Start with a tryptophan. It sits in a helix of our target, the lysozyme inhibitor LprI N-terminal domain-containing protein from Microbulbifer thermotolerans, and its indole offers both a broad face to pack against and an NH for hydrogen bonding. Facing it is an 84-residue helical minibinder.

The target: MKKILLFLSVMSANSACAFNIDEIDKECSKGLIDEMLSCYQSYNDELDELIKEKIEDAKVNYENPKLAIDTQPLWESYINKWCSGRNRLSGGWGQLVYYNCIVDHKIMRLEQLNKYYCTDNGCGKKI

The starting binder: KRGRRPFTEAEIDALLAEAERALAEKIGPELARFLVKKHAPMLKEVLREAGGSLEEARRFLAAYFDPDASDEEHNAAVEDYLDS

The two are predicted to dock like this:
């Protein structure tokens, strides 16, 4: 039910520009630690889906999709090592540091892909 | 919560700044700033709701920001303070 109405709303490009780590931090700062973690994990899953969709879009509509395809596993390895390496804490606090770091980087990756594979002049779009 | 003194926003900000400094001595200033900033919206709501003495709030925040405590102990600190 809720996904059908949201899907109709989200067909505009607004959702791609709506991610802000400060707003996510505010939303995911309600409740206790398990609720905070669940909130970040939900954003993580959504960002994974959007990044996957953007790479598929690049394959169809842009000249250099190989750039995204080849860098994606390297980028995934990087953020996992970086976000785990900053985590000196155990338990739920360690997981909060990790997932906040992961979500922030996935926002940045989605922005990076959207900037390169864009509709404006000078982007990598096929002519 | 009848009979409990509400905190001003300035008092809440000072309580969180004090907790951040104490946490930074244990885990470093960067992680302490992140964790306190991350939890601040929820903790401000808790402090506004429960109120009480500054010493009681300091004990709550020290228990909440104990880096050696389990997740259950962090959650219990919030529940105990709200029930106080």
């Amino acid at each position: 039910m809720k996904k059908i109405l949201l899907f109709l709303s989200v067909m505009s490009a607004n959702s791609a520009c709506a991610f802000n780590i400060d707003e996510i931090d505010k939303e995911c700062s309600k409740g206790l630690i398990d609720e905070m973690l669940s909130c970040y994990q939900s954003y993580n899953d959504e960002l994974d889906e959007l990044i996957k969709e953007k790479i598929e879009d690049a394959k169809v509509n842009y000249e250099n999709p190989k750039l995204a395809i080849d860098t994606q596993p390297l980028w995934e390895s990087y953020i996992n090592k970086w976000c785990s390496g900053r985590n000196r804490l155990s338990g739920g606090w360690g997981q909060l540091v990790y997932y906040n770091c992961i979500v922030d980087h996935k926002i940045m990756r989605l922005e990076q892909l959207n900037k390169y594979y864009c509709t404006d002049n000078g982007c990598g779009k096929k002519i | 919560k009848r009979g409990r003194r509400p905190f001003t926003e300035a008092e809440i900000d000072a309580l969180l700044a004090e907790a951040e400094r104490a946490l930074a001595e244990k885990i470093g200033p960067e992680l302490a700033r992140f964790l306190v900033k991350k939890h601040a919206p929820m903790l401000k709501e808790v402090l506004r709701e429960a109120g009480g003495s500054l010493e009681e709030a300091r004990r709550f925040l020290a228990a909440y920001f104990d880096p050696d405590a389990s997740d259950e102990e962090h959650n219990a600190a919030v529940e105990d303070y709200l029930d106080s």

Every structure and binding effect here comes from computation, and none from measurement.

That tryptophan is the target's W93, and the binder meets it with L35, F65 and H74. The binder's second helix supplies much of the interface, running past the target's R86, V97, N100, Y40, M36 and S29. Each variant is made from the best design so far, the incumbent, and compared with it. Replacements always refer to the binder.

We begin in the second helix with L35F and K38S. L35 packs on the target's W93, while K38 hydrogen-bonds to its S29 and rests against its Y40. As far as predicted binding goes, the pair is detrimental. The variant has no reliable bound arrangement, so we cannot read new contacts. Serine may be too short, or phenylalanine too bulky.

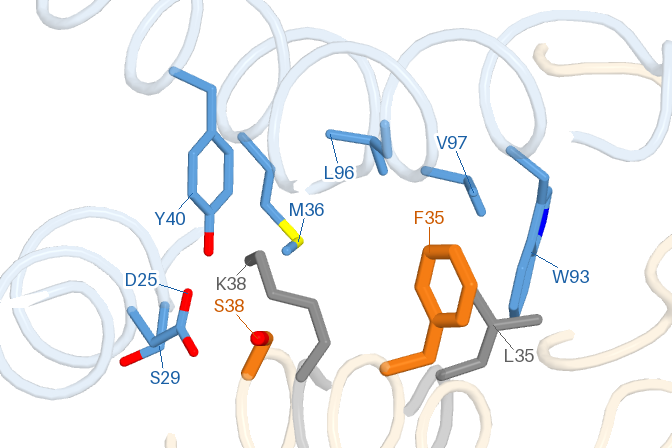
K38S and L35F near the target's S29, Y40 and W93, with old side chains gray, new ones orange and target residues blue. The close-ups each come from a single predicted structure, whose polar contacts are dashed; the text follows the consensus of the predictions, so the two can differ.

Next, L35F comes with I27M and E79L. L35 lies on the target's W93, I27 in the first helix touches its L89, and E79 in the fourth has no lasting contact. Versus the incumbent, this variant is predicted to bind worse. Again, its placement is uncertain. The shared phenylalanine is a suspect, though it is never tested alone.

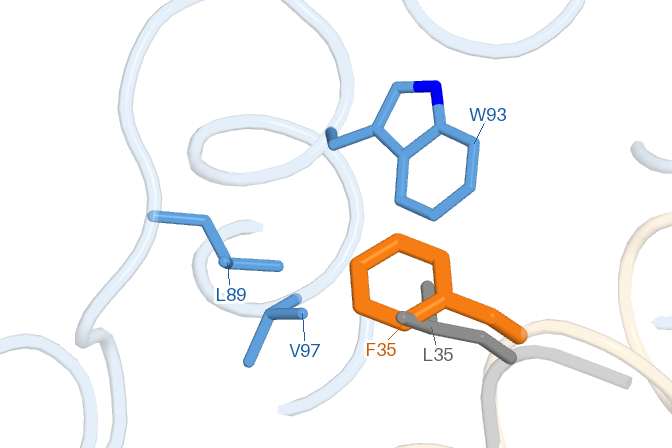
L35F beside the target's L89, W93 and V97.

Now take K37I and P41L in the second helix. K37 has no stable partner, and P41 rests on the target's S29. The computed effect on target engagement is about nil, and the incumbent stays. Both new side chains only graze S29, so their extra hydrophobic surface probably finds little to cover.

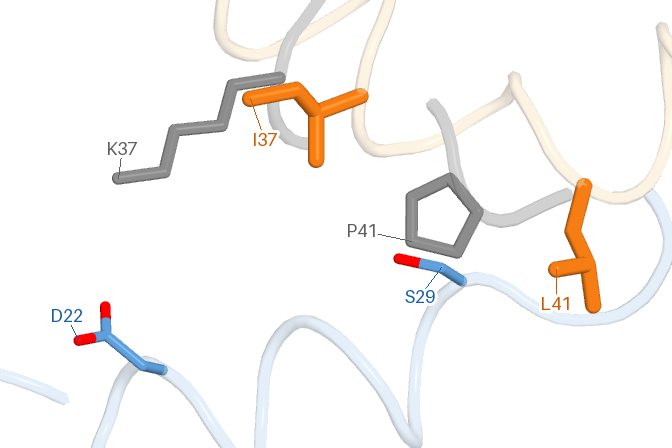
P41L and K37I with the target's D22 and S29.

Consider D66E and D71N. D66, in a loop, brushes the target's W93, and D71, in the fourth helix, hydrogen-bonds to the backbone of its G92. Set against the incumbent, the predicted binding is roughly equivalent, and neither is kept. E66 forms a backbone hydrogen bond with W93. N71 retains the G92 bond, packs on the target's I33 and hydrogen-bonds to its D34. These added contacts do not explain the flat result.

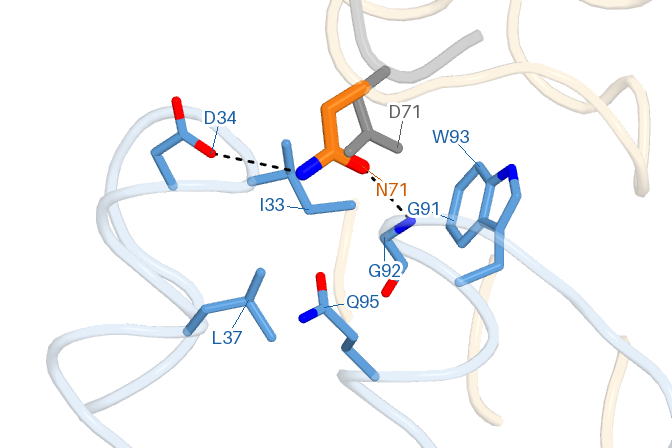
D71N near the target's I33, D34, G92 and W93.

We turn to P41N and H74R. P41 sits on the target's S29, and H74, in the fourth helix, both packs on and hydrogen-bonds to its W93. Against the incumbent, this variant wins on predicted affinity by a wide margin, and both replacements carry forward. N41 hardly reaches S29. R74 packs on W93, and the binder's H39 now hydrogen-bonds to that tryptophan. Arginine's flat guanidinium suits an aromatic face and may leave H39 free to take over the bond, but this pair cannot separate the two replacements.

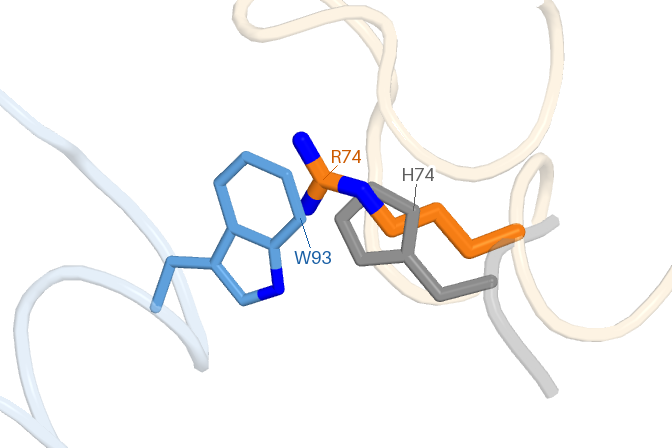
H74R beside the target's W93.

Here is F65W with D71N. F65, in the third helix, packs on the target's W93, and D71 bonds to its G92 backbone. The way I see it, the model predicts a large loss for binding. No dependable complex emerges. Since D71N was tolerated earlier, albeit in a different background, I suspect the larger ring at 65 crowds W93.

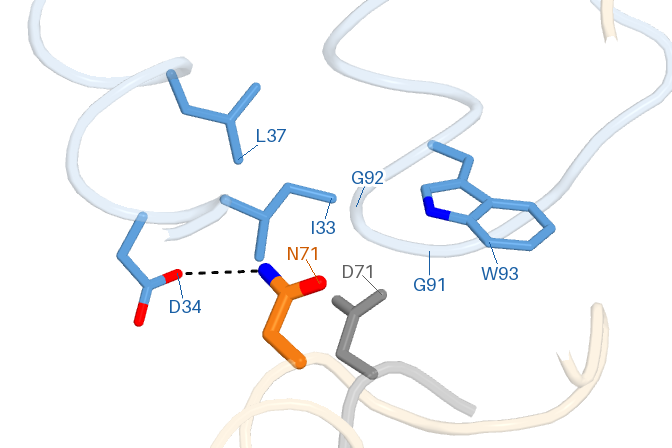
D71N with the target's I33, D34, G92 and W93.

F34A is a single replacement in the second helix, where the phenylalanine covers the target's L96, V97 and N100. For binding the target, it is predicted to be detrimental. Alanine makes no lasting contact, and the binder's K38 shifts to N100, giving up its hydrogen bonds to the target's D25 and S29. The ring apparently fills a largely hydrophobic patch and helps keep its neighbor in place.

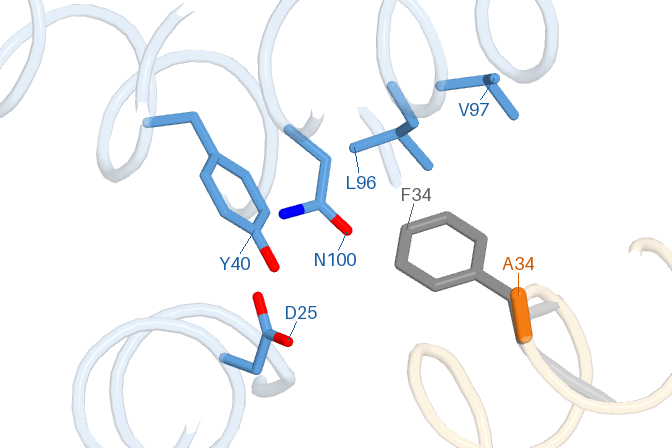
F34A facing the target's L96, V97 and N100.

Next come H39Y, M42L and Y64W. In the second helix, H39 packs on the target's M36 and bonds to its W93, while M42 skims its G31 and L32. Y64, in the third, just reaches W93. Compared with the incumbent, the variant is expected to bind worse. Y39 packs on M36, W93 and L96 but lacks the hydrogen bond, L42 loses touch, and W64 remains marginal. The binder's D71 also loses its bond to the target's G92. Extra packing may not repay those lost polar contacts.

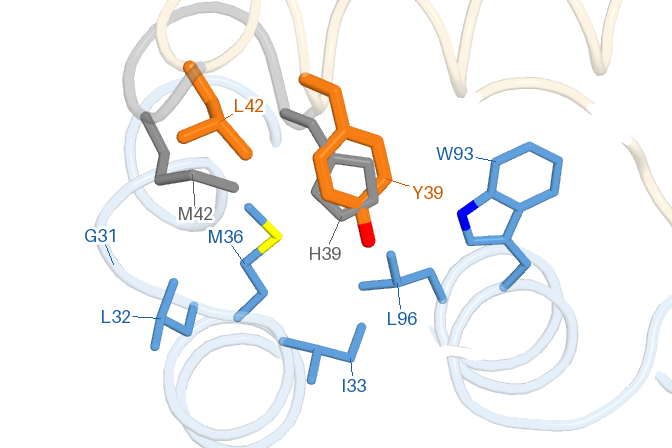
H39Y and M42L near the target's G31, L32, M36, W93 and L96.

Now we have L35M, K37S and P67L. L35 packs on the target's W93, the loop residue P67 brushes it, and K37 grazes the target's S29. Modelled target engagement is reduced relative to the incumbent. M35 reaches both W93 and L96, L67 packs on W93, and S37 still only grazes S29. The contacts offer no clear cause, though a flexible methionine or a loop without its proline could be costlier to order.

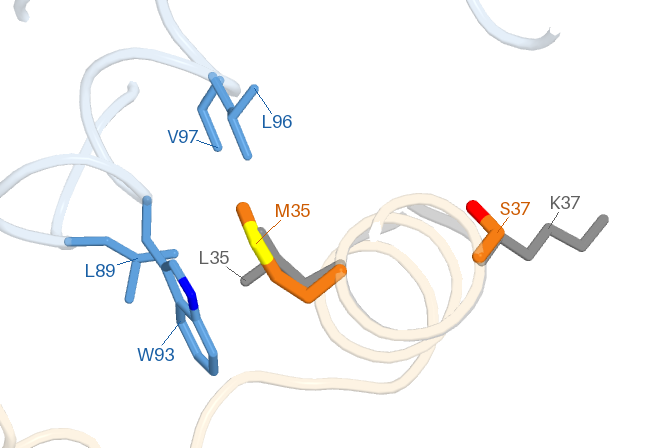
L35M and K37S with the target's L89, W93, L96 and V97.

K38M changes a busy residue in the second helix. In the incumbent, this lysine forms a salt bridge with the target's D25, hydrogen-bonds to the D25 backbone, S29 and Y40, and packs on S29, M36 and Y40. Its replacement comes out stronger in predicted binding and is carried forward. M38 packs on the target's D25, C28, S29, M36 and Y40. The binder's F34 now reaches Y40, and its K37 takes over the salt bridge to D25. Methionine probably offers similar reach without the cost of stripping water from a charge, while the neighboring lysine satisfies the aspartate.

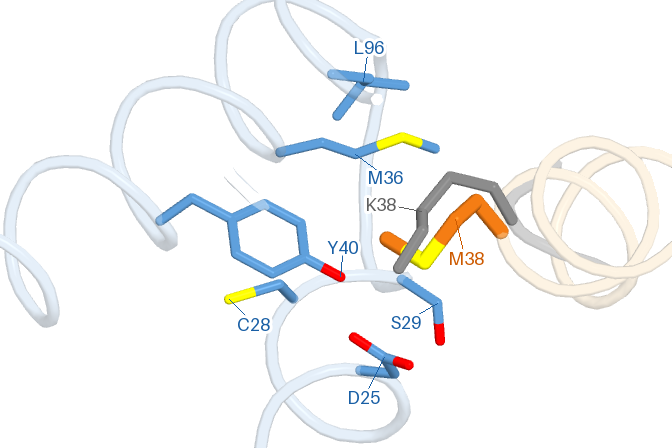
K38M among the target's D25, C28, S29, M36 and Y40.

A40S alters a second-helix alanine with no regular target contact. Against the incumbent, it about ties on computed affinity, so alanine stays. Serine finds no partner either, which likely explains the indifference.

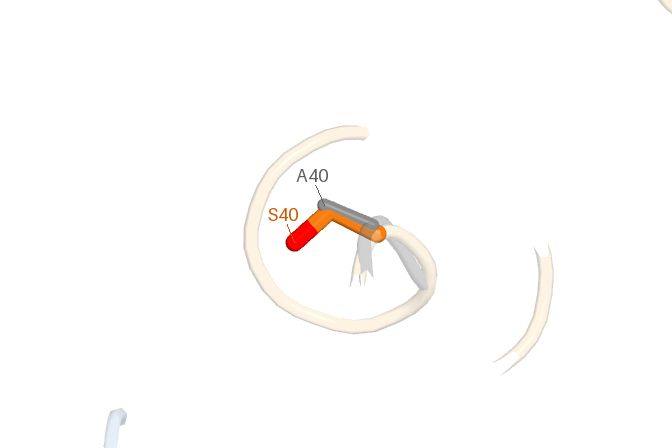
A40S, with no target residue close enough to be drawn.

Take I27L, F34Y and P67V together. I27 rests on the target's L89, F34 covers its Y40, L96, V97 and N100, and P67 brushes its L89 and W93. I read the prediction as a loss for binding. L27 keeps L89 and adds a backbone hydrogen bond with the target's R88, while V67 only grazes W93. Y34 leaves its patch to pack on and bond to the target's R86, and the binder's M38 loses its packing on D25, C28 and S29. The hydroxyl may draw the ring away and shift the helix, although the other replacements could contribute.

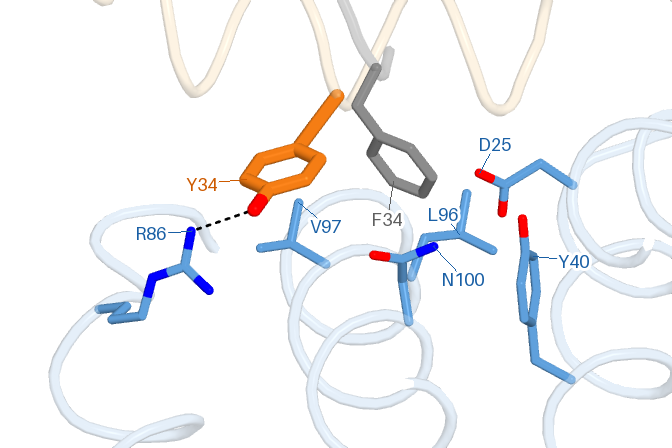
F34Y with the target's Y40, R86, L96, V97 and N100.

Now consider N41P, Y64F and E79Y. N41 currently hydrogen-bonds to the target's S29, Y64 skims its W93, and E79 has no steady partner. As far as binding goes, the set is predicted to be beneficial, and all three are kept. P41 packs on S29, F64 still skims W93, and Y79 lightly touches the target's L32. The binder's M42 gains packing on L32 and its D71 on I33, while F34 lets go of Y40 and M38 of M36. Better seating along the hydrophobic L32 and I33 edge may be responsible. With proline restored, R74 also looks the likelier source of the earlier large gain.

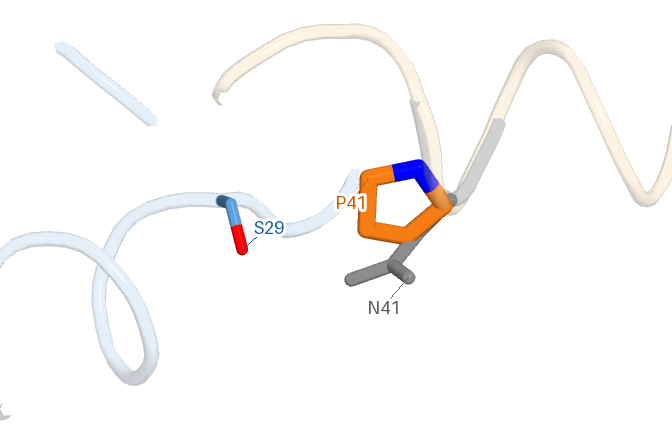
N41P next to the target's S29.

Then come L23F, L31Y and N75M. L23, in the first helix, packs on the target's W93; L31, in the second, on its N87 and V97; and N75, in the fourth, grazes its L32. Versus the incumbent, the variant binds worse in the model. F23 keeps W93, M75 packs on L32, and Y31 bonds to the target's R86 while packing on L89 and V97. The binder's D71 loses I33, but F34 regains Y40 and M38 regains M36. The contacts leave this result unexplained.

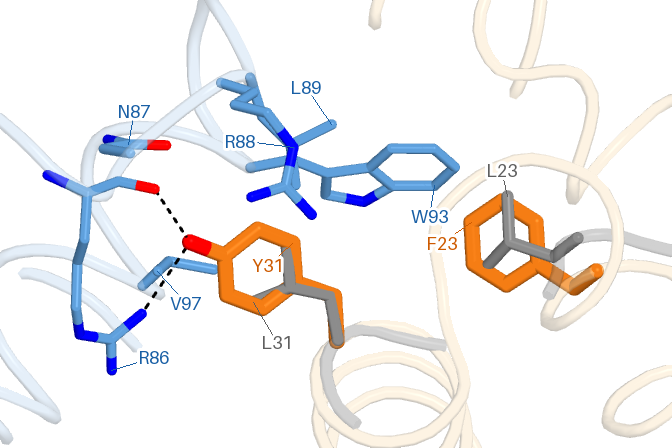
L31Y and L23F near the target's R86, N87, L89, W93 and V97.

We pair F34M with F64L. F34 lies over the target's L96, V97 and N100, and F64 just touches its W93. Predicted engagement falls sharply relative to the incumbent. L64 remains marginal, but M34 leaves the patch for the target's R86, and the binder's M38 comes off D25 and C28. Alanine, tyrosine and methionine all fail to hold this patch, which suggests it suits a rigid, wholly nonpolar ring.

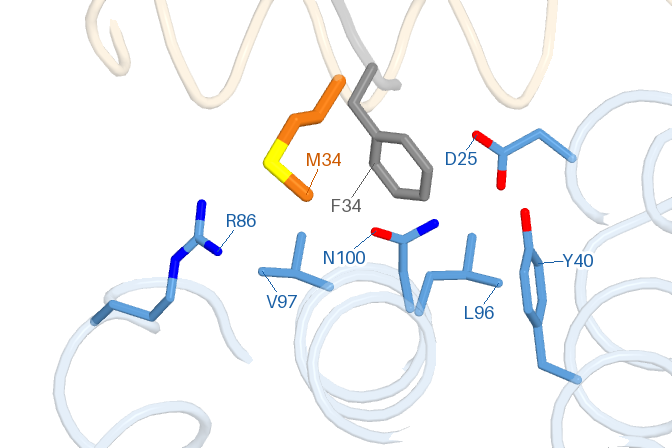
F34M with the target's R86, L96, V97 and N100.

Look at A22K, M38R and H39G. A22, in the first helix, has no stable contact. M38 packs on the target's D25, C28, S29, Y40 and L96, while H39 packs on its M36 and W93 and bonds to W93. Beside the incumbent, this variant is predicted to be far weaker. K22 finds no partner. R38 bonds to S29 and forms a salt bridge with D25, which the binder's K37 loses, but it no longer packs on C28 or Y40. G39 scarcely touches M36, and the binder's L23 leaves W93. Restoring a charge, removing the histidine ring and putting glycine in a helix could each be costly.

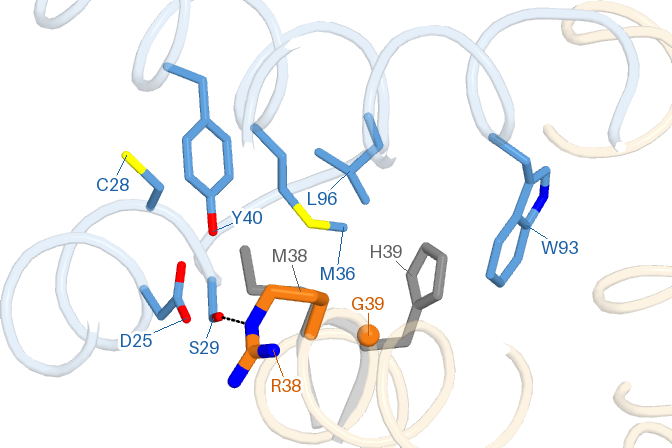
M38R and H39G among the target's D25, C28, S29, M36, Y40 and W93.

The best design overall therefore carries K38M, Y64F, H74R and E79Y, with position 41 back at proline. It is predicted to bind far better than the start, with a confidently modelled interface.

The final binder: KRGRRPFTEAEIDALLAEAERALAEKIGPELARFLVKMHAPMLKEVLREAGGSLEEARRFLAAFFDPDASDEERNAAVYDYLDS

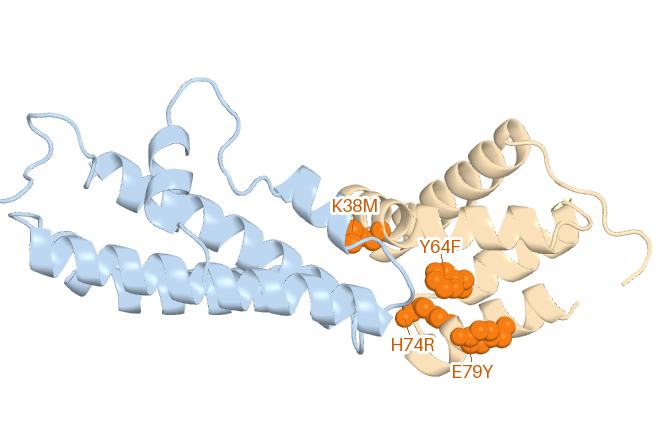
The whole final complex, with the target pale blue, the binder pale orange and side chains that differ from the start as orange spheres.

So what does this target want? The predictions favor surrounding its W93 with the binder's L23, L35, F65 and R74, with H39 supplying a hydrogen bond. They favor phenylalanine at binder position 34, over the target's L96, V97 and N100, and a long, uncharged methionine at 38, against its C28 and Y40. These two positions have the clearest evidence, since each was changed alone. Around them, the favored design pairs its K37 and E30 with the target's D25 and R86, bonds D71 to the G92 backbone, and sets the aliphatic I27, L31 and M42 against the target's L89, V97 and L32.

The predictions argue against giving up F34 or putting a charged or short side chain at 38. More tentatively, since these replacements came in groups, they discourage bulkier rings at 35 and 65 and the loss of H39. Above all, they give no reason to chase added contacts at the expense of the packing that holds the second helix in place.